The target, a PqqA binding protein from Gammaproteobacteria: MNDLLTHELGLNTLLVDAQRVPAFNPMFRLQWEKAQDSYVLLYPEGMIKLNPSAGEILARVDGRQSEADITDALQQAFPEAGSLAGDVHEFMEVACEQNWIRFI

The starting design, a minibinder of 84 residues: MSLEEELERYVKNWKKNKQEENKYKKNSPEEVLVYIEFQVENLKVIYEKAKLLKEKKRKEIEKGIKERLKRLEKLLKKLIEANQ

Folding the sequences together gives this model.
């Protein structure tokens, strides 16, 4: 009983958070660097090369797609990766903490 | 973080980014131009935010902005020279 209730509460929290819609904050911009086959993030102090997974997540941040929509798109684009919802959620928390994005 | 702390962090981090004009050699010229333009737009935003600070702090931030612009100018000059 307690284990099932705890699991269900955790799932409901994840599902509610997944409906949030990320958008870049104004002084941050994603750019593709063809010469290095990588995404970079432009920010007030400079430019930083992103690891591939961070870049693919941020490339789908448009202020219209929810976290769940982005997760679905990524799972379709990278079917061998399996379930991505937890990884996307954790990344969104980090990106928000870094002030790269906000939720609208 | 307060606005004052945020703007002071930008200035501190700009000072740490010595020789920025040498850092983006692997990026295409077009990408570096987009970067420079975006940095100038960000500096305009930071300049306006600095108006909310007391005069002493505002002038410190403005000095940092001027120094940042000089480094962006050096980057632009190197970009032009490399593509002549």
């Amino acid at each position: 009983m307690n284990d099932l209730l705890t699991h269900e509460l955790g799932l409901n929290t994840l599902l509610v958070d997944a409906q949030r819609v990320p958008a870049f904050n104004p002084m941050f911009r994603l750019q593709w660097e063809k010469a290095q086959d990588s995404y970079v993030l432009l920010y007030p102090e400079g430019m930083i090369k992103l690891n591939p997974s961070a870049g693919e997540i941020l490339a789908r941040v448009d202020g219209r797609q929810s976290e769940a929509d982005i997760t679905d798109a990524l799972q379709q684009a990278f079917p061998e990766a399996g379930s991505l919802a937890g990884d996307v959620h954790e990344f969104m928390e980090v990106a928000c903490e870094q002030n790269w994005i906000r939720f609208i | 973080m307060s606005l004052e702390e945020e703007l002071e962090r930008y200035v501190k981090n700009w000072k740490k980014n010595k020789q920025e004009e040498n850092k983006y050699k692997k990026n295409s010229p077009e990408e570096v131009l987009v970067y420079i333009e975006f940095q100038v737009e960000n500096l305009k935003v930071i300049y306006e935010k600095a108006k909310l600070l007391k005069e002493k702090k505002r002038k410190e931030i403005e000095k940092g902005i001027k120094e940042r612009l000089k480094r962006l100018e050096k980057l632009l000059k190197k970009l032009i020279e490399a593509n002549q």

The site on the target comprised two stretches, Met27 to Gln36 and Val40 to Met47, formed from strands, loops and a short piece of helix. It offered nonpolar side chains, including Met27, Leu42, Pro44 and Met47, alongside the charged Arg29, Glu33, Lys34 and Glu45. The binder met this mixed surface with three helices and a connecting loop.

All structures and binding outcomes described here were computed, and none was measured. Each edit was made in the binder and judged against the current lead, meaning the best design up to that point.

## Trial 1: K23M

The K23M variant was predicted to bind more strongly than the starting design. Lys23, in the binder's second helix, had made no steady contact with the target, whereas Met23 rested against target Met47. A flexible, uncharged side chain probably suited that nonpolar partner better. The gain came even though binder Tyr24 lost contact with target Met47, and binder Tyr10 and Ile46 with target Met27. K23M was carried forward.

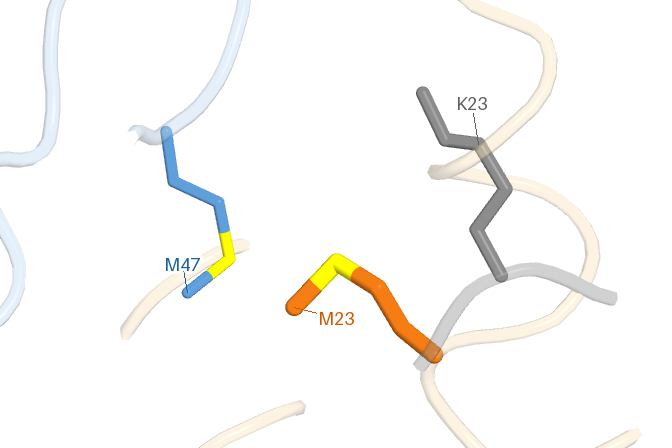
K23M beside target Met47, with the old binder laid onto the new pose, the old side chain in gray, the new one in orange and the target in blue. Dashes in these pictures mark polar contacts in a single prediction; the text follows the consensus of the predictions, so the two can differ.

## Trial 2: Y10R

Computationally, the binder carrying Y10R bound far less favorably than the current lead. Tyr10, in the binder's first helix, had lain against target Pro44 and Glu45, but with arginine the binder could not be placed reliably. Aromatic rings pack well against proline, and the chance of a charge pair with the glutamate was apparently no substitute.

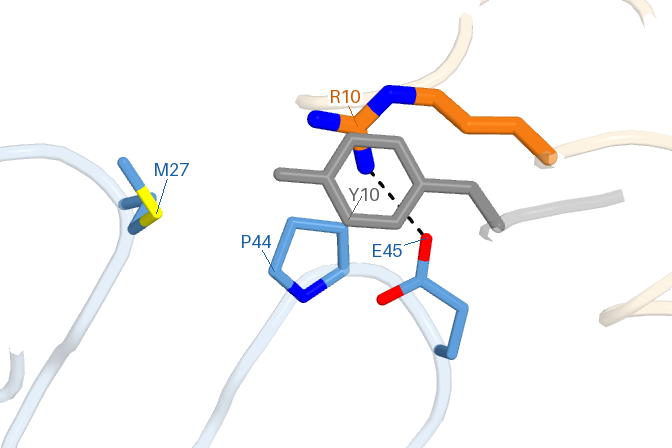
Y10R with target Met27, Pro44 and Glu45.

## Trial 3: Y35K

The edit was Y35K, and the binder's predicted hold on the target became much looser. Tyr35, in the binder's third helix, had covered target Gly46 and Met47; the lysine variant had no well-defined binding mode. Glycine leaves the backbone open to a flat ring, which a slender, charged chain probably could not replace.

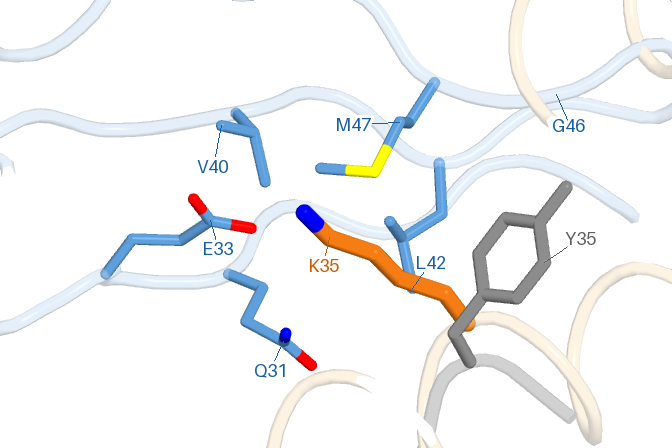
Y35K laid onto the earlier design's pose, with target Gln31, Glu33, Val40, Leu42, Gly46 and Met47.

## Trial 4: N13H

When N13H was introduced into the current lead, predicted binding held steady. Asn13, in the binder's first helix, had both touched and hydrogen-bonded to target Glu45, and histidine kept only the packing. Elsewhere, binder Gln19 reached target Met47 and binder Ile46 returned to target Met27. Either the hydrogen bond mattered little or these contacts offset its loss. The edit was not kept.

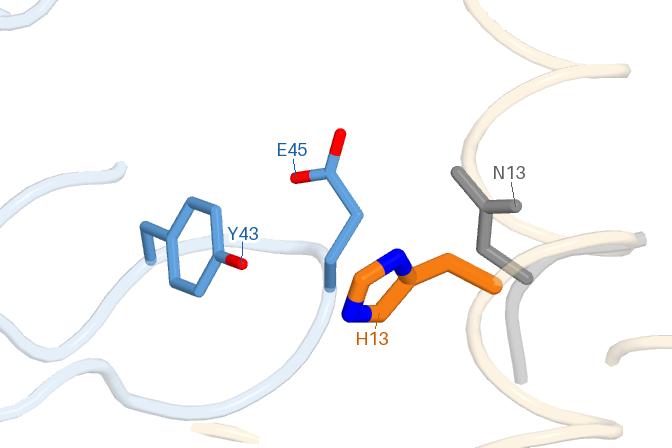
N13H with target Tyr43 and Glu45.

## Trial 5: N42A

In the model, the N42A variant seemed to bind about as strongly as the current lead. Asn42, in the binder's third helix, had rested on target Met27 and hydrogen-bonded to its backbone, while alanine touched target Pro44 instead. Among other shifts, binder Gln19 and Glu31 gained hydrogen bonds to the target backbone, and binder Trp14 lost its packing against target Glu45. The asparagine appeared dispensable, but the lead was unchanged.

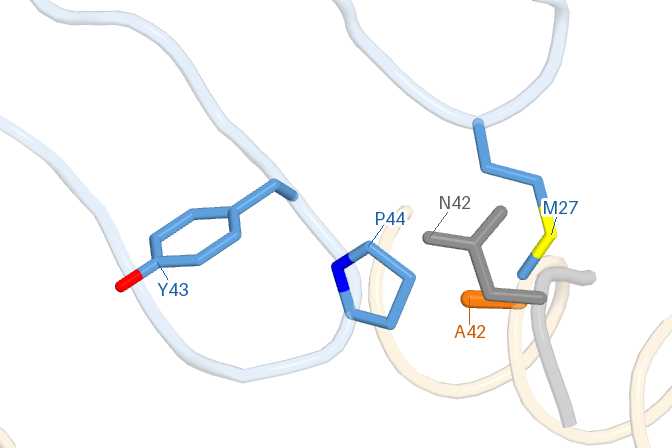
N42A with target Met27, Tyr43 and Pro44.

## Trial 6: N42H

The binder carrying N42H was computed to bind far less favorably than the current lead. Histidine touched target Met27 and Pro44 but lacked the backbone hydrogen bond. Since alanine had shed that bond harmlessly, bulk was the likelier cause. Consistent with crowding, binder Phe38 and Val45 lost contact with target Met27, and binder Tyr35 with target Met47.

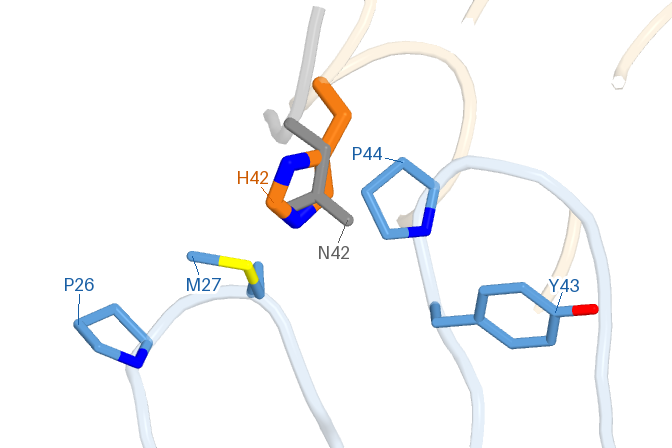
N42H with target Pro26, Met27, Tyr43 and Pro44.

## Trial 7: Y35Q

With Y35Q, the modelled hold on the target was much looser. The ring that had covered target Gly46 and Met47 was again absent, and no convincing complex emerged. Because glutamine is neutral, the earlier lysine result was unlikely to reflect charge alone. Both edits pointed to a need for the tyrosine's broad surface.

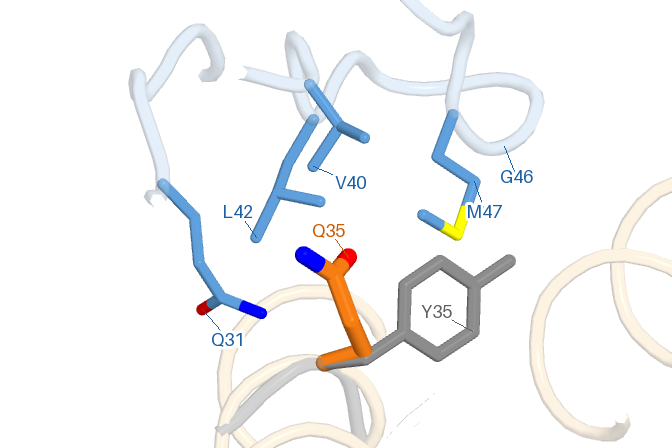
Y35Q laid onto the earlier design's pose, with target Gln31, Val40, Leu42, Gly46 and Met47.

## Trial 8: F38Y

When F38Y was introduced, predicted binding declined sharply. Phe38, in the binder's third helix, had nestled among target Met27, Phe28, Arg29 and Leu42, whereas the tyrosine variant could not be positioned with confidence. Tyrosine adds only a hydroxyl at the tip of the ring, so this niche may have lacked room for a longer side chain with a polar end.

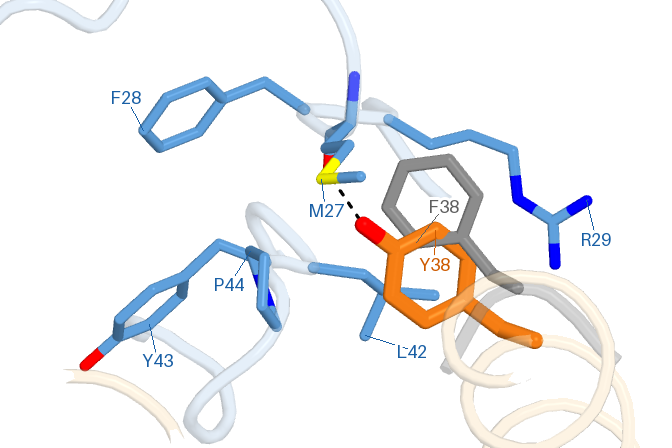
F38Y with target Met27, Phe28, Arg29, Leu42, Tyr43 and Pro44.

## Trial 9: W14S

The W14S variant was predicted to bind far less strongly than the current lead. Trp14, in the binder's first helix, had hydrogen-bonded to the backbone of target Pro44 while lying against target Glu45. Serine left the binder's placement uncertain. Although it can donate a hydrogen bond, it was presumably too short to reach this loop or cover it.

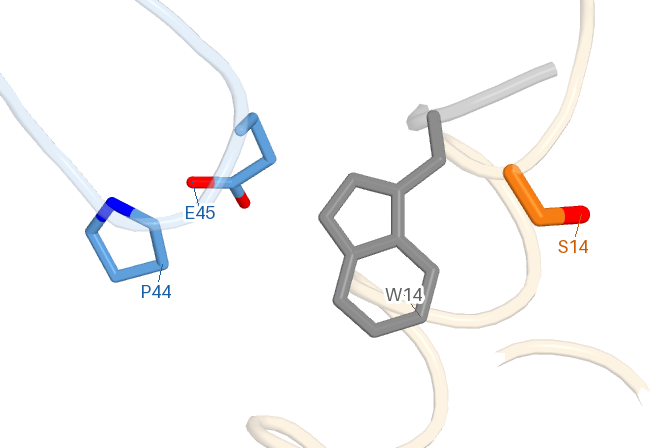
W14S laid onto the earlier design's pose, with target Pro44 and Glu45.

## Trial 10: Y10K

Computationally, the binder carrying Y10K compared very unfavorably with the current lead. As with arginine, removing the ring from target Pro44 and Glu45 left no dependable model of the complex. The two results suggested that packing mattered more here than a positive charge near the glutamate.

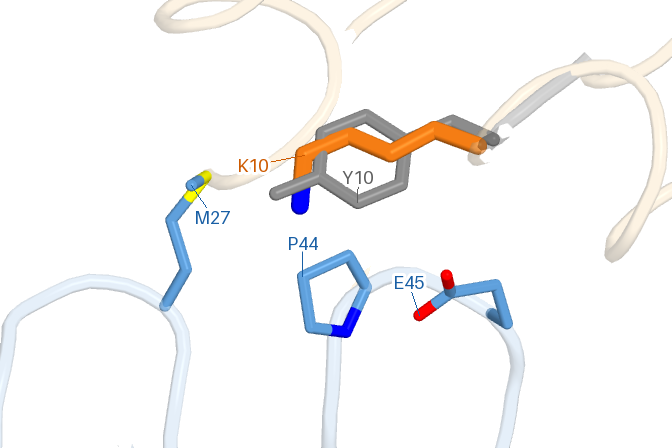
Y10K laid onto the earlier design's pose, with target Met27, Pro44 and Glu45.

## Trial 11: W14F

The edit was W14F, and its predicted effect was a much looser hold. Phenylalanine, which is smaller than tryptophan and lacks its ring NH, only grazed target Pro44 and Glu45. Binder Asn13 and Asn17 also lost their hydrogen bonds to target Glu45, and renewed contact of binder Tyr10 and Ile46 with target Met27 did not compensate. Aromatic character alone therefore seemed insufficient.

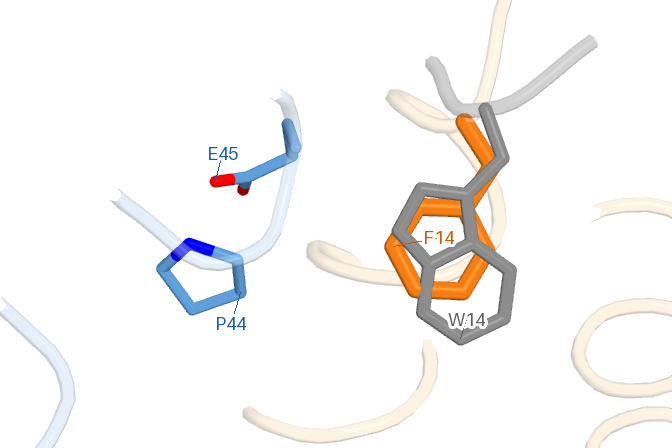
W14F with target Pro44 and Glu45.

## Trial 12: N27H

When N27H was introduced into the current lead, predicted binding improved. Asn27, in the loop between the binder's second and third helices, had hydrogen-bonded to target Glu33. Histidine preserved that bond and also packed against target Glu33 and Met47, so its ring probably helped by adding surface without sacrificing the polar interaction. N27H joined K23M in the current lead.

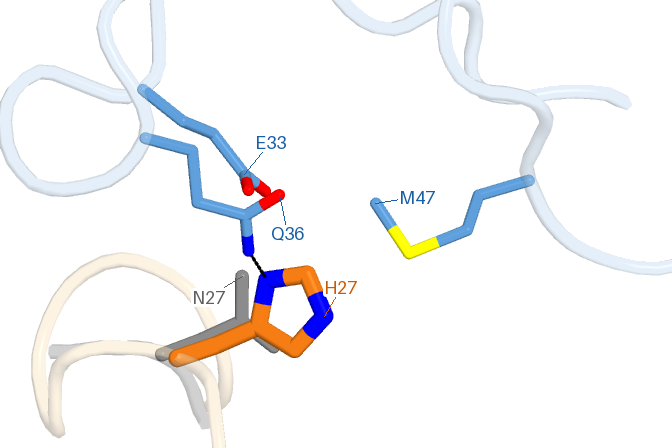
N27H with target Glu33, Gln36 and Met47.

## Trial 13: E31F

In the model, the E31F variant appeared to bind more strongly than the current lead. Glu31, early in the binder's third helix, had hydrogen-bonded to the backbone of target Lys34 but sat close to the like charge of target Glu33. Phenylalanine gave up that bond and spread across target Gln31, Glu33, Val40, Leu42 and Met47.

Nearby, binder Ser28 gained hydrogen bonds to target Glu33, and binder His27 reached target Gln36. Relief of repulsion and burial of a nonpolar patch probably both contributed, although this edit could not separate the two. E31F was carried forward.

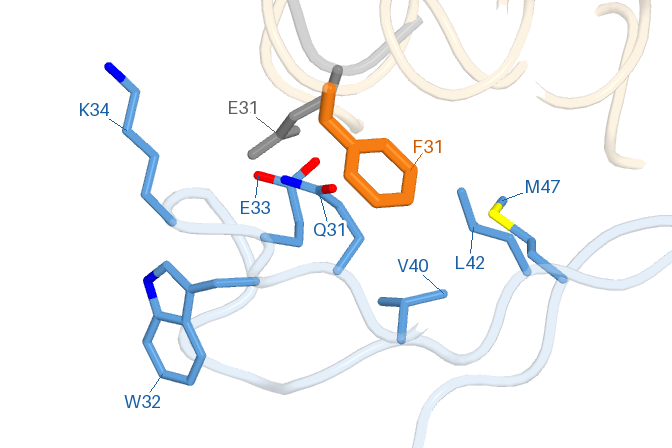
E31F with target Gln31, Trp32, Glu33, Lys34, Val40, Leu42 and Met47.

## Trial 14: F38E

The binder carrying F38E was computed to bind less favorably than the current lead. Glutamate formed a salt bridge with target Arg29 and still touched target Leu42, but lost the ring's contacts with target Met27 and Phe28. The charge pair apparently did not repay the lost packing, perhaps because a carboxylate is costly to remove from water.

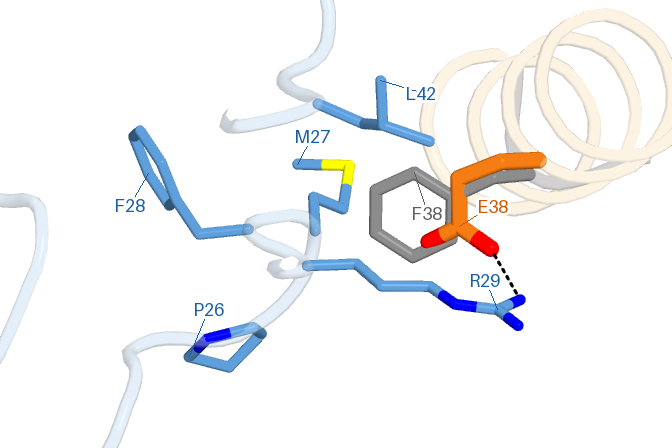
F38E with target Pro26, Met27, Phe28, Arg29 and Leu42.

## Trial 15: Q39S

With Q39S, the predicted hold was neither tighter nor looser. Gln39, in the binder's third helix, had hydrogen-bonded to the backbone of target Tyr43 and Gly46. Serine made no lasting contact, and binder Tyr10 slipped off target Met27. Those hydrogen bonds thus seemed to add little, as can happen when water serves equally well as a partner. The lead kept its glutamine.

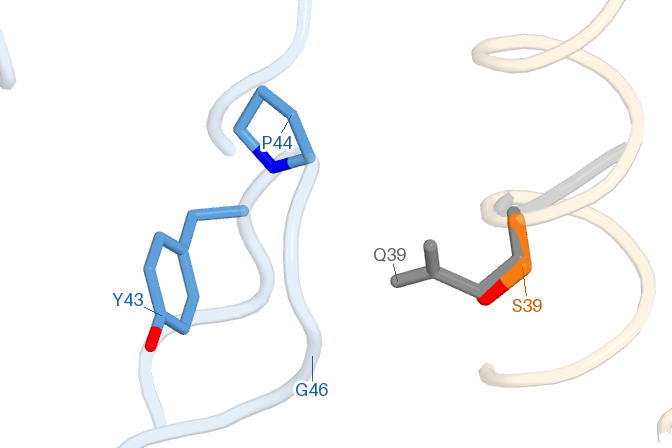
Q39S with target Tyr43, Pro44 and Gly46.

## Trial 16: Q39R

When Q39R was introduced, predicted binding declined. Arginine bonded to the backbone of the same two target residues, so its own contacts did not explain the result. Elsewhere, binder Asn13 lost its hydrogen bond to target Glu45, binder Trp14 its packing on that residue, and binder Lys26 its backbone bond to target Gln36. Accommodating the larger, charged side chain may have unsettled the wider interface.

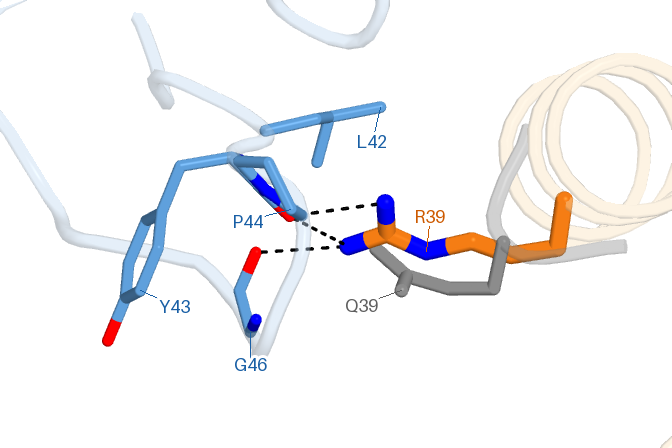
Q39R with target Leu42, Tyr43, Pro44 and Gly46.

## Trial 17: Q19Y

The Q19Y variant was predicted to bind about as strongly as the current lead. Gln19, in the binder's second helix, had no stable partner on the target, whereas tyrosine lay against target Met47 and hydrogen-bonded to its backbone. These gains may have been cancelled as binder Tyr10 left target Met27 and binder Asn17 lost its bond to the backbone of target Glu45. The edit was not kept.

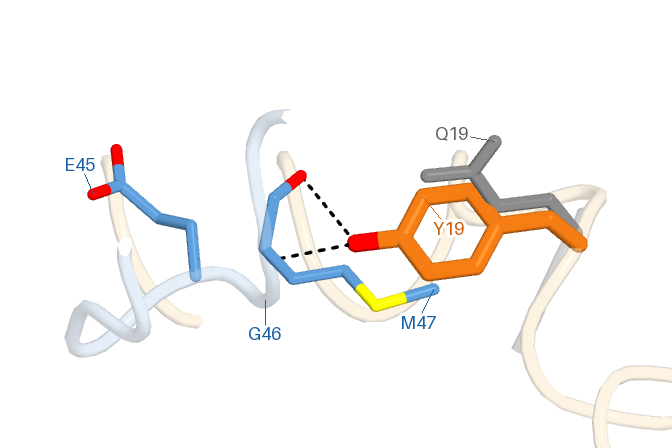
Q19Y with target Glu45, Gly46 and Met47.

## The final design and what the target favors

The best design of the series carried K23M, N27H and E31F: MSLEEELERYVKNWKKNKQEENMYKKHSPEFVLVYIEFQVENLKVIYEKAKLLKEKKRKEIEKGIKERLKRLEKLLKKLIEANQ

Its interface was modelled with confidence, and its predicted binding was far better than that of the starting design.

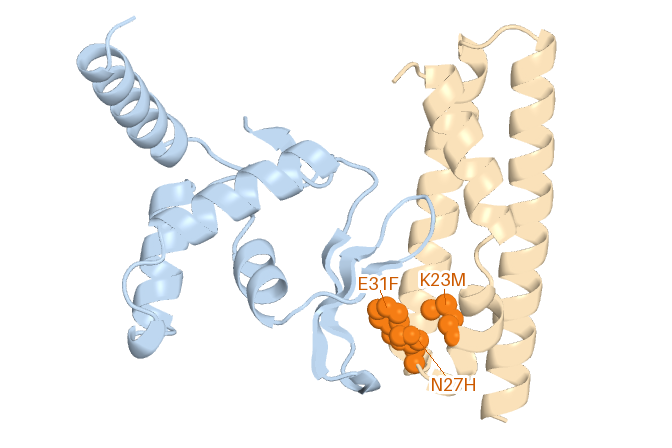
The whole final complex, with the target in pale blue, the binder in pale orange and the side chains that differ from the start as orange spheres.

The predictions favored an interface carried by aromatic binder residues: Tyr10 and Trp14 against target Pro44 and Glu45, Tyr35 over target Gly46 and Met47, and Phe38 between target Met27 and Leu42. Every replacement tried at these positions lowered predicted binding, even the conservative W14F and F38Y. Around target Met47, the models preferred a nonpolar methionine at binder position 23, a hydrogen-bonding histidine ring at 27 and a hydrophobic phenylalanine at 31.

Binder positions 13, 39 and 42 could each give up hydrogen bonds at little predicted cost, and small side chains sufficed at the latter two. The predictions argued against histidine at 42, arginine at 39, a negative charge at 31 beside target Glu33, and trading a well-packed ring for a salt bridge.